The target is amylopullulanase from Pelotomaculum.

Target sequence: MSLTWTAVTGATSYNVKRANTAGGSYTTLATIVTETNYSDTIITNGTTYYYVVTAVNANGESGNSNEVSVTPQEPQPGSPTVYRLQQTMLK

Starting antibody Fv, numbered sequentially along each chain: VH: QVQLQESGPGLVAPSQSLSITCTVSGFSLTSVAVNWVRQPPGKGLEWLGMILKNGATIYNSALKSRLSISKDNSKSQVFLKMNSLHTDDTARYYCARGKSRSLDYWGQGTTVTVSS VL: DIVLTQSPASLSASVGETVTITCRASGNVYNNLAWYQQKQGKSPQLLVYYANNLADGVPSRFSGSGSGTQYSLKINSLQPDDFGSYYCQHFFKRLTFGGGTKLEIK

Modelled complex:
């Protein structure tokens, strides 16, 4: 399952976060993500996960992106599992 | 084709400084992070640090006081400097490209011997 | 920092055997774990990333598995070219290698 997002001008890295409940308590899956994508391989088909990403620079960490809800399914031909996040501006 | 190549001094005296240059091709230093890793003879791999695409650096906490990583994006070069060398710093030094939280391409490495 | 402990430190095996090497993390690494092969005198080469994804050109007899704090590299039907050292690696805040596993021909 892959997440992608638009690069934030001035960001040095990103943090990827997941929750099991919409708007819930997020667990940080990775810090210092230097790409604008991340693969979450700890998923169960039929379970809904909620993802946000933050951008990081020398001044700190941004607020959360929009939240994306994902319910992974068994792969189907021609149906890529790519989800887009849109981050807040860095302060 | 992605390539990384290290160039270093070979032999250095204790208490002096080490400088190694990593020259890259097939990708831009503005797109990815580059990592430094060393391996003493007959021993395992030790990560030294990385330089992010925007120039920010992260170091191995045990070596941070002696390390400096920098780069010149226009020359496609990454630099490692290590101060106050001891004989325990004898190792093969690698640069490697970061991708997908891993090191997908490695240079051949350069051997540095610290000896009087 | 999260410490990686590999086991066994070394093992001997014959061509055609199946072997499994393990990597234990001192904390959850959320499948941000990679495996490398290093043949004697050569640079390390990436085998597996994100715990279970094979790098390009890696034979399918290699496989990675695990989650949380326990991860494994499995090599089916060992070939002569598979002997060497194997390292696991995680990256959460800093990048850390395991101590290595030396795979020798019996």
């Amino acid at each position: 399952m892959s997440l992608t997002w638009t690069a934030v001008t001035g960001a040095t890295s990103y943090n990827v976060k997941r929750a099991n409940t919409a708007g819930g308590s997020y667990t940080t899956l990775a810090t210092i993500v230097t790409e604008t994508n991340y693969s979450d391989t700890i998923i169960t088909n039929g379970t809904t996960y909620y993802y946000v990403v933050t951008a990081v620079n020398a001044n700190g960490e941004s607020g959360n992106s929009n939240e994306v809800s994902v319910t992974p399914q068994e792969p189907q031909p021609g149906s890529p599992t790519v989800y887009r996040l849109q981050q807040t501006m860095l302060k | 084709q992605v390539q990384l190549q290290e160039s270093g001094p070979g032999l250095v005296a204790p208490s002096q400084s080490l400088s190694i240059t990593c020259t890259v091709s097939g990708f831009s230093l503005t797109s990815v992070a580059v990592n430094w890793v060393r391996q003493p003879p007959g021993k395992g791999l030790e990560w030294l640090g990385m330089i992010l695409k925007n120039g920010a650096t992260i170091y191995n906490s045990a070596l941070k006081s002696r390390l400096s990583i920098s780069k010149d994006n226009s020359k496609s070069q990454v630099f490692l400097k290590m101060n106050s060398l001891h004989t325990d710093d004898t190792a093969r030094y690698y640069c490697a490209r970061g991708k997908s939280r891993s090191l997908d391409y490695w240079g051949q490495g350069t051997t540095v011997t610290v000896s009087s | 920092d999260i410490v990686l402990t590999q086991s066994p430190a070394s093992l001997s095996a014959s061509v055609g055997e199946t072997v499994t090497i393990t990597c234990r993390a001192s904390g959850n690494v959320y499948n941000n774990l990679a495996w490398y092969q290093q043949k004697q005198g050569k640079s390390p080469q990436l085998l597996v990333y994100y715990a279970n994804n094979l790098a390009d050109g890696v034979p399918s007899r290699f496989s990675g598995s695990g989650s949380g704090t326990q991860y494994s590299l499995k090599i089916n039907s060992l070939q002569p070219d598979d002997f060497g050292s194997y390292y696991c690696q995680h990256f959460f805040k800093r990048l850390t290698f395991g101590g290595g596993t030396k795979l020798e021909i019996k």

All structures and binding effects here come from computation rather than measurement.

## Mutant 1

Heavy R101→S + light Y50→L replaces two residues that pack on target Y38. The arginine also touches target A30 and hydrogen-bonds to the T31 and I32 backbone, while the tyrosine contacts target S39 and T41. The mutant is predicted to bind far more loosely than the starting design. No reliable pose emerges; the shorter side chains probably leave Y38 uncovered.

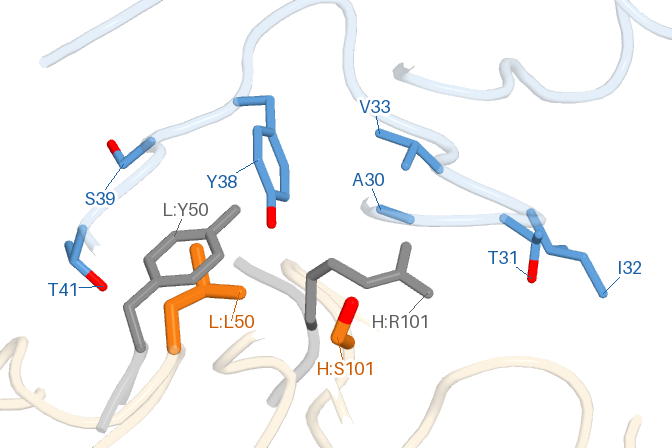
Heavy R101→S + light Y50→L near target T31, I32 and Y38, with old side chains gray, new ones orange and target residues blue. Throughout, dashed lines are the polar contacts of just the one model drawn; only those that persist from model to model count as bonds in the text.

## Mutant 2

In heavy A33→L + I58→V, the original alanine grazes target T34 and the isoleucine rests on target I32. Modelling suggests poorer binding. The leucine reaches T34, but the valine hardly meets I32, and some contacts with target Y38 and T41 disappear, perhaps because the antibody shifts.

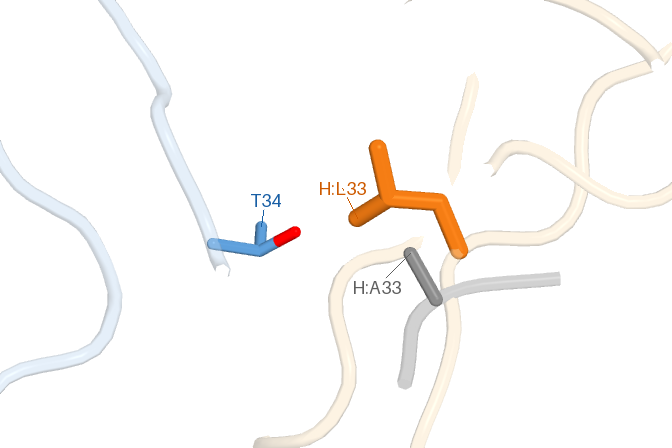
Heavy A33→L beside target T34.

## Mutant 3

Heavy A33→V + L52→F enlarges the alanine near target T34 and a leucine lying against target T12 and I32. Predicted binding is better than the starting design's, and this becomes the current lead. Both new side chains pack against T34, plausibly filling spare space, and the ring retains T12 and I32. Heavy R101 trades its backbone hydrogen bonds for a salt bridge with target E35.

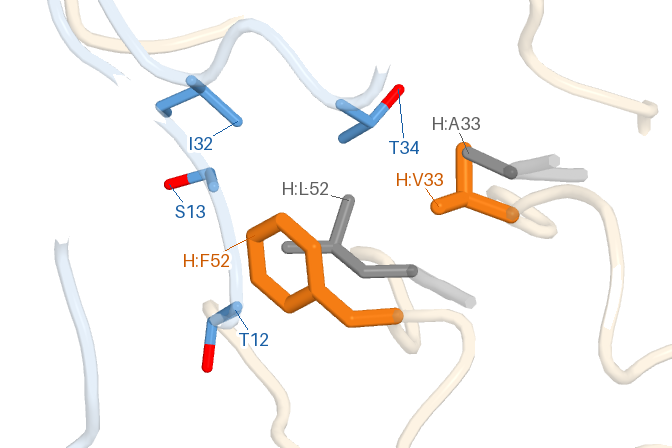
Heavy A33→V + L52→F near target T12, I32 and T34.

## Mutant 4

Heavy F52→A + light Y30→L removes two rings, the first covering target T12, I32 and T34, the second target T27, L29 and I42. Together, the changes severely impair predicted binding. The model finds no dependable pose, possibly because two hydrophobic patches lose cover at once.

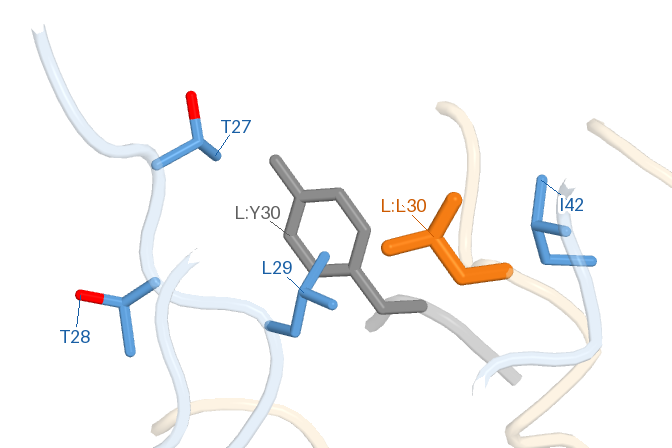
Light Y30→L near target T27, L29 and I42.

## Mutant 5

Heavy F52→G + I58→L alters the ring over target T12, I32 and T34 and an isoleucine now just brushing I32. Set against the current lead, this is a much weaker predicted binder. The leucine packs against I32, but the glycine holds no lasting contact, suggesting that a neighbor cannot stand in for the ring.

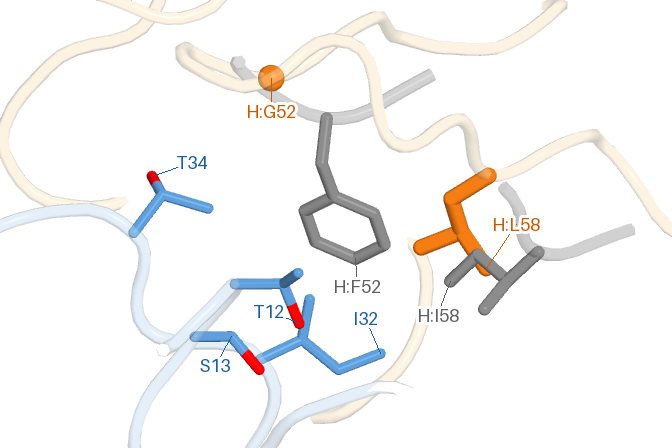
Heavy F52→G + I58→L near target T12, I32 and T34.

## Mutant 6

In heavy S100→K + light F92→T, the old residues hydrogen-bond through their backbones to target E35 and T31 respectively, and the ring covers target T28, L29 and A30. Binding is expected to stay about the same, and the lead is retained. Both backbone bonds survive, which may explain the tolerance. The ring's packing goes, perhaps offset by heavy R101 settling onto target A30.

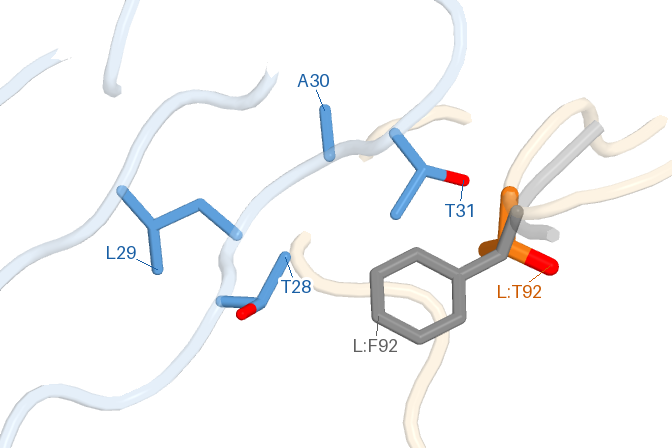
Light F92→T beside target T28 to T31.

## Mutant 7

Light Y30→S + F92→L replaces the tyrosine on target T27, L29 and I42 and the phenylalanine along target T28 to T31. The result is modelled as a far looser binder than the current lead. Its placement is uncertain, but stripping both rings from around L29 is a plausible cause.

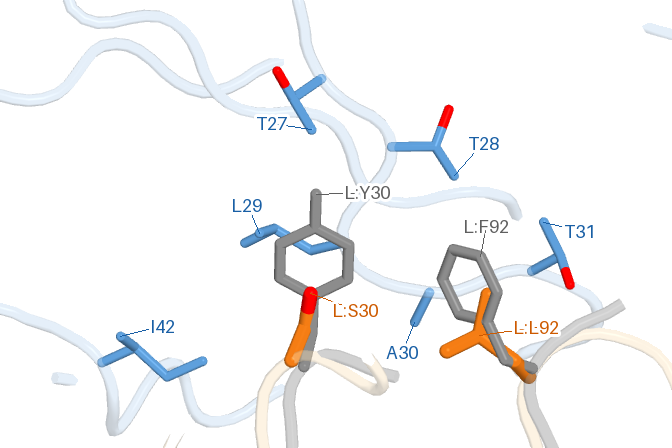
Light Y30→S + F92→L near target T27 to T31 and I42.

## Mutant 8

Heavy V33→T + light N32→W changes a valine against target T34 and an asparagine hydrogen-bonded to the target L29 backbone. The calculation suggests much poorer binding, with no settled pose. Tryptophan may be too bulky for the asparagine's site, though threonine's added polarity could also matter.

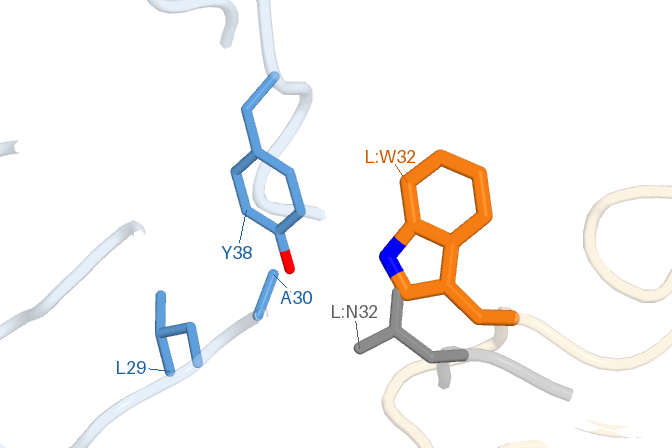
Light N32→W near target L29, A30 and Y38.

## Mutant 9

Light N31→E + N32→L exchanges one asparagine touching target I42 and another bonded to the target L29 backbone. Predicted binding falls far below the current lead's. No clear pose results; leucine's side chain cannot hydrogen-bond, and a charge may sit poorly beside hydrophobic I42.

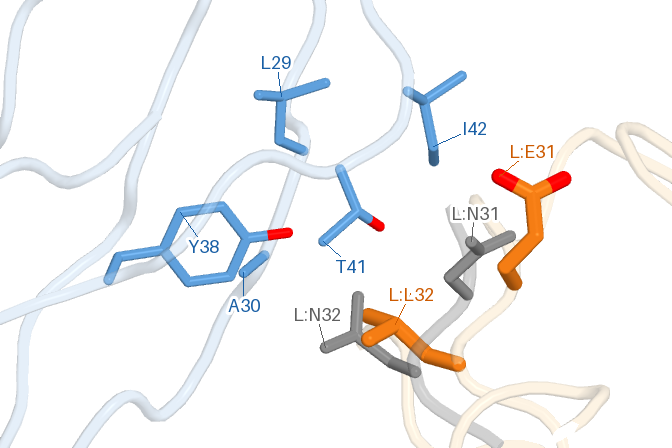
Light N31→E + N32→L near target L29, Y38, T41 and I42.

## Mutant 10

Heavy F52→S + light V29→F shrinks the ring on target T12, I32 and T34 and enlarges a valine that skims target L29. The pair sharply impairs computed binding and leaves the pose unresolved. Lost ring packing would fit the earlier small replacements at heavy 52, although the new phenylalanine might also distort its loop.

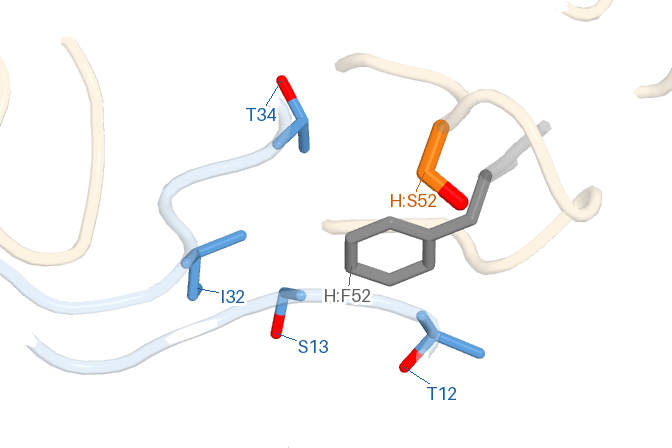
Heavy F52→S near target T12, I32 and T34.

## Mutant 11

Heavy V33→G + light F92→L affects the valine on target T34 and the ring along target T28 to T31. Compared with the current lead, the mutant is predicted to bind far more weakly. It cannot be placed reliably, and reduced packing on both chains may be responsible.

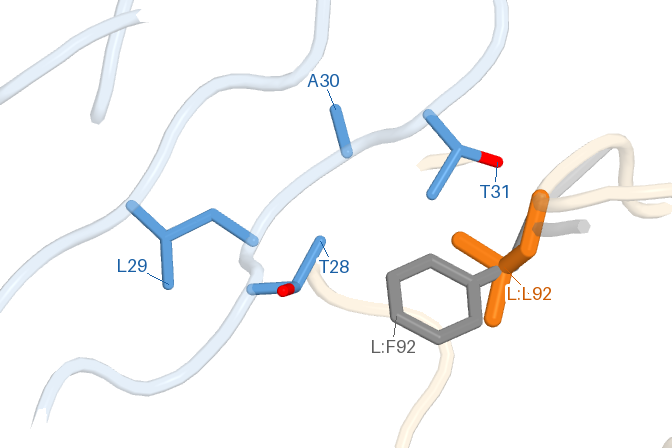
Light F92→L, laid onto the current lead's pose, beside target T28 to T31.

## Mutant 12

In heavy R101→N + light Y30→K, the arginine starts out paired with target E35 and against target Y38, while the tyrosine spans target T27, L29 and I42. The expectation is greatly weakened binding. The asparagine only brushes target T31 to V33, and the lysine keeps just L29, so neither appears to replace the lost interactions.

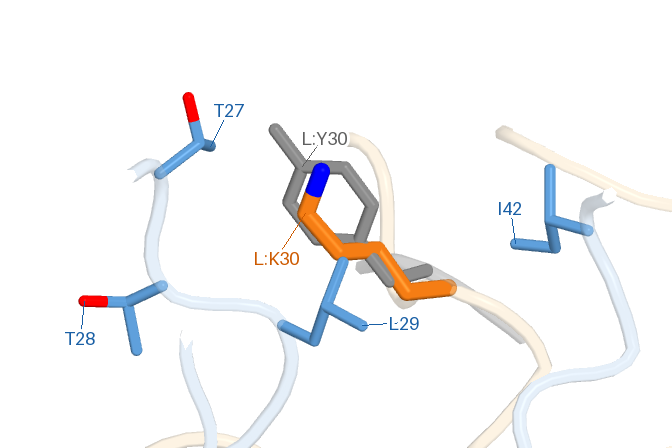
Light Y30→K near target T27, L29 and I42.

## Mutant 13

Heavy S100→T + light Y30→F alters the serine whose backbone bonds to target E35 and the tyrosine on target T27, L29 and I42. The result is predicted to bind about as tightly as the current lead, which stays. Both positions keep their contacts, suggesting that the tyrosine's ring matters more than its hydroxyl.

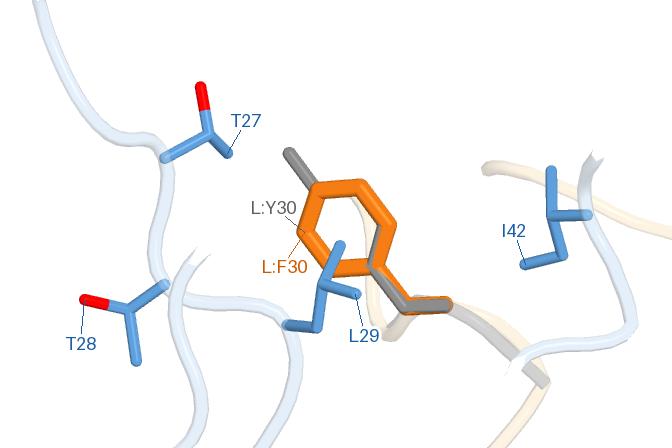
Light Y30→F near target T27, L29 and I42.

## Mutant 14

Heavy K53→L + light R94→S replaces a lysine bonded to the target T34 backbone and an arginine with no stable target contact. Modelling suggests better binding, making this the current lead. The leucine merely grazes T34 and the serine has no lasting contact, so neither directly explains the gain. Elsewhere, light N31 bonds to target T41, and heavy R101 leaves target E35 for the T31 and I32 backbone.

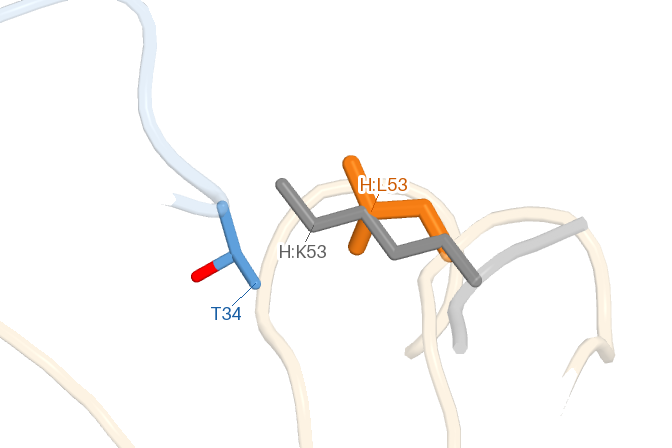
Heavy K53→L beside target T34.

## Mutant 15

In heavy R101→Q + light N53→T, the arginine touches target V33 and bonds to the T31 and I32 backbone, while the asparagine skims target T41. Predicted binding roughly equals the current lead's, and the pair is not kept. Threonine makes no steady contact. Glutamine preserves the T31 bond, hinting that a hydrogen-bond donor matters more here than charge.

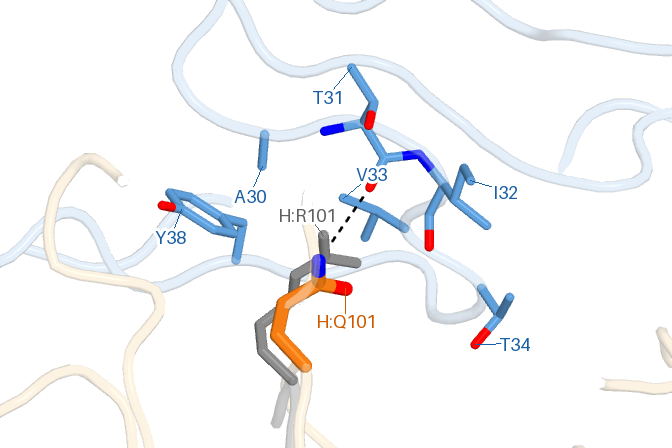
Heavy R101→Q near target T31, I32 and V33.

## Mutant 16

Heavy S100→G + light F92→I changes residues whose backbones bond to target E35 and T31 respectively, with the ring also on target A30. Introducing them strongly impairs modelled binding, and no convincing pose remains. Glycine may loosen the heavy loop, or isoleucine may fit poorly where a flat ring lies.

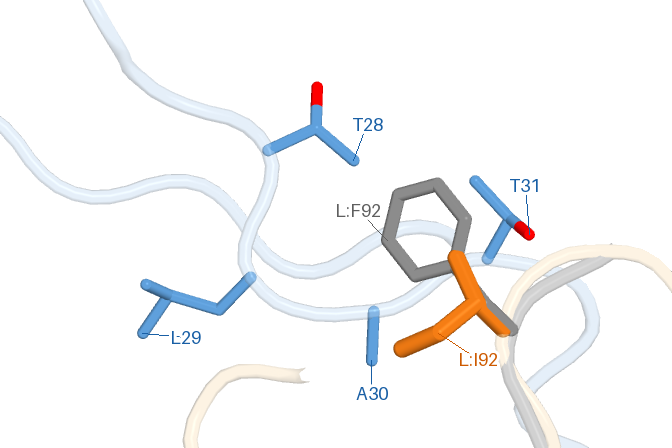
Light F92→I, laid onto the current lead's pose, beside target T28 to T31.

## Mutant 17

Light N32→W + F92→H replaces the asparagine bonded to target L29 and Y38 and the phenylalanine contacting target A30 and T31. Against the current lead, this is a far weaker predicted binder. The pose is again uncertain, consistent with tryptophan crowding a small polar site, though histidine may contribute.

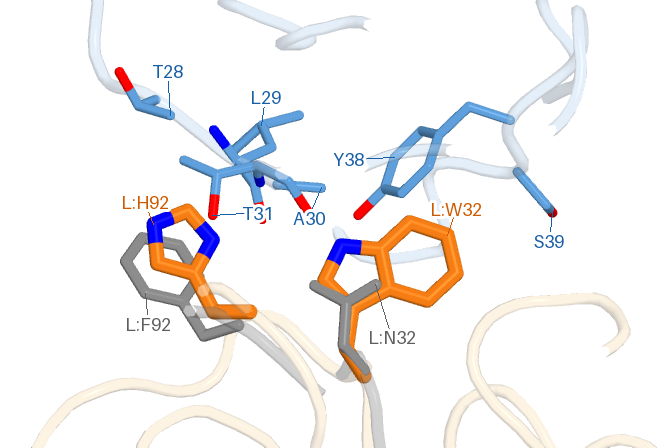
Light N32→W + F92→H, laid onto the current lead's pose, near target L29, A30, T31 and Y38.

## Mutant 18

Heavy R101→Q + light L33→F changes the arginine along target T31 to V33 and a leucine lacking stable target contact. The pair is expected to strengthen binding and becomes the current lead. Glutamine keeps the T31 bond, light F92 gains target T28, and light K93 takes over F92's backbone bond to T31. The new phenylalanine makes no steady contact and may reshape its loop. Comparison with mutant 15 points to this change, unless light N53→T masks a glutamine benefit there.

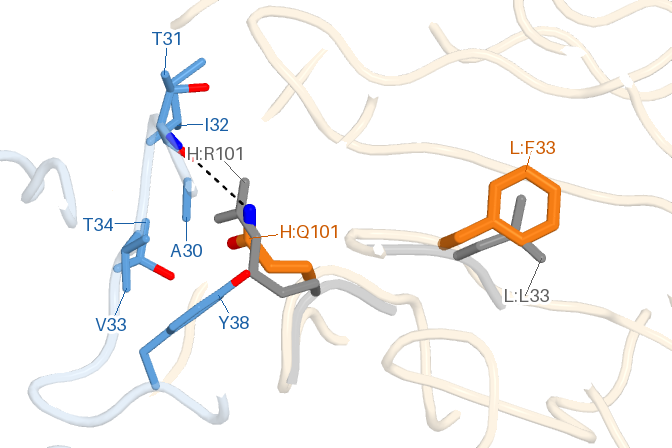
Heavy R101→Q + light L33→F with target A30 to T34 and Y38.

## What the predictions favor

The best design is mutant 18, predicted to bind far better than the start. It carries heavy A33→V + L52→F + K53→L + R101→Q and light L33→F + R94→S.

Final sequence: VH: QVQLQESGPGLVAPSQSLSITCTVSGFSLTSVVVNWVRQPPGKGLEWLGMIFLNGATIYNSALKSRLSISKDNSKSQVFLKMNSLHTDDTARYYCARGKSQSLDYWGQGTTVTVSS VL: DIVLTQSPASLSASVGETVTITCRASGNVYNNFAWYQQKQGKSPQLLVYYANNLADGVPSRFSGSGSGTQYSLKINSLQPDDFGSYYCQHFFKSLTFGGGTKLEIK

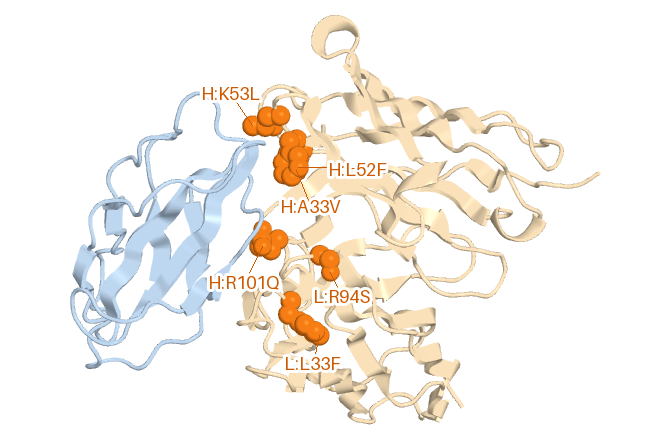
The final complex, with the target pale blue, the binder pale orange and side chains that differ from the start as orange spheres.

Because all changes come in pairs, individual preferences are inferences. The predictions favor aromatic rings at heavy 52, over target T12, I32 and T34, and at light 30, over target T27, L29 and I42. Compact hydrophobic residues, heavy V33 and I58, support the first patch, while light Y50 covers target Y38 and S39.

Among polar contacts, they favor asparagines at light 31 and 32, bonding to target T41, L29 and Y38, and glutamine or arginine at heavy 101, long enough to reach the target T31 backbone. Heavy 100 bonds through its own backbone and accepts serine, threonine or lysine. Light 92 suits phenylalanine and tolerates threonine in one pairing.

The predictions disfavor pairs that remove the ring at heavy 52 or light 30, put bulky or nonpolar residues at light 32, shorten heavy 101 to serine or asparagine, or introduce glycine at the interface.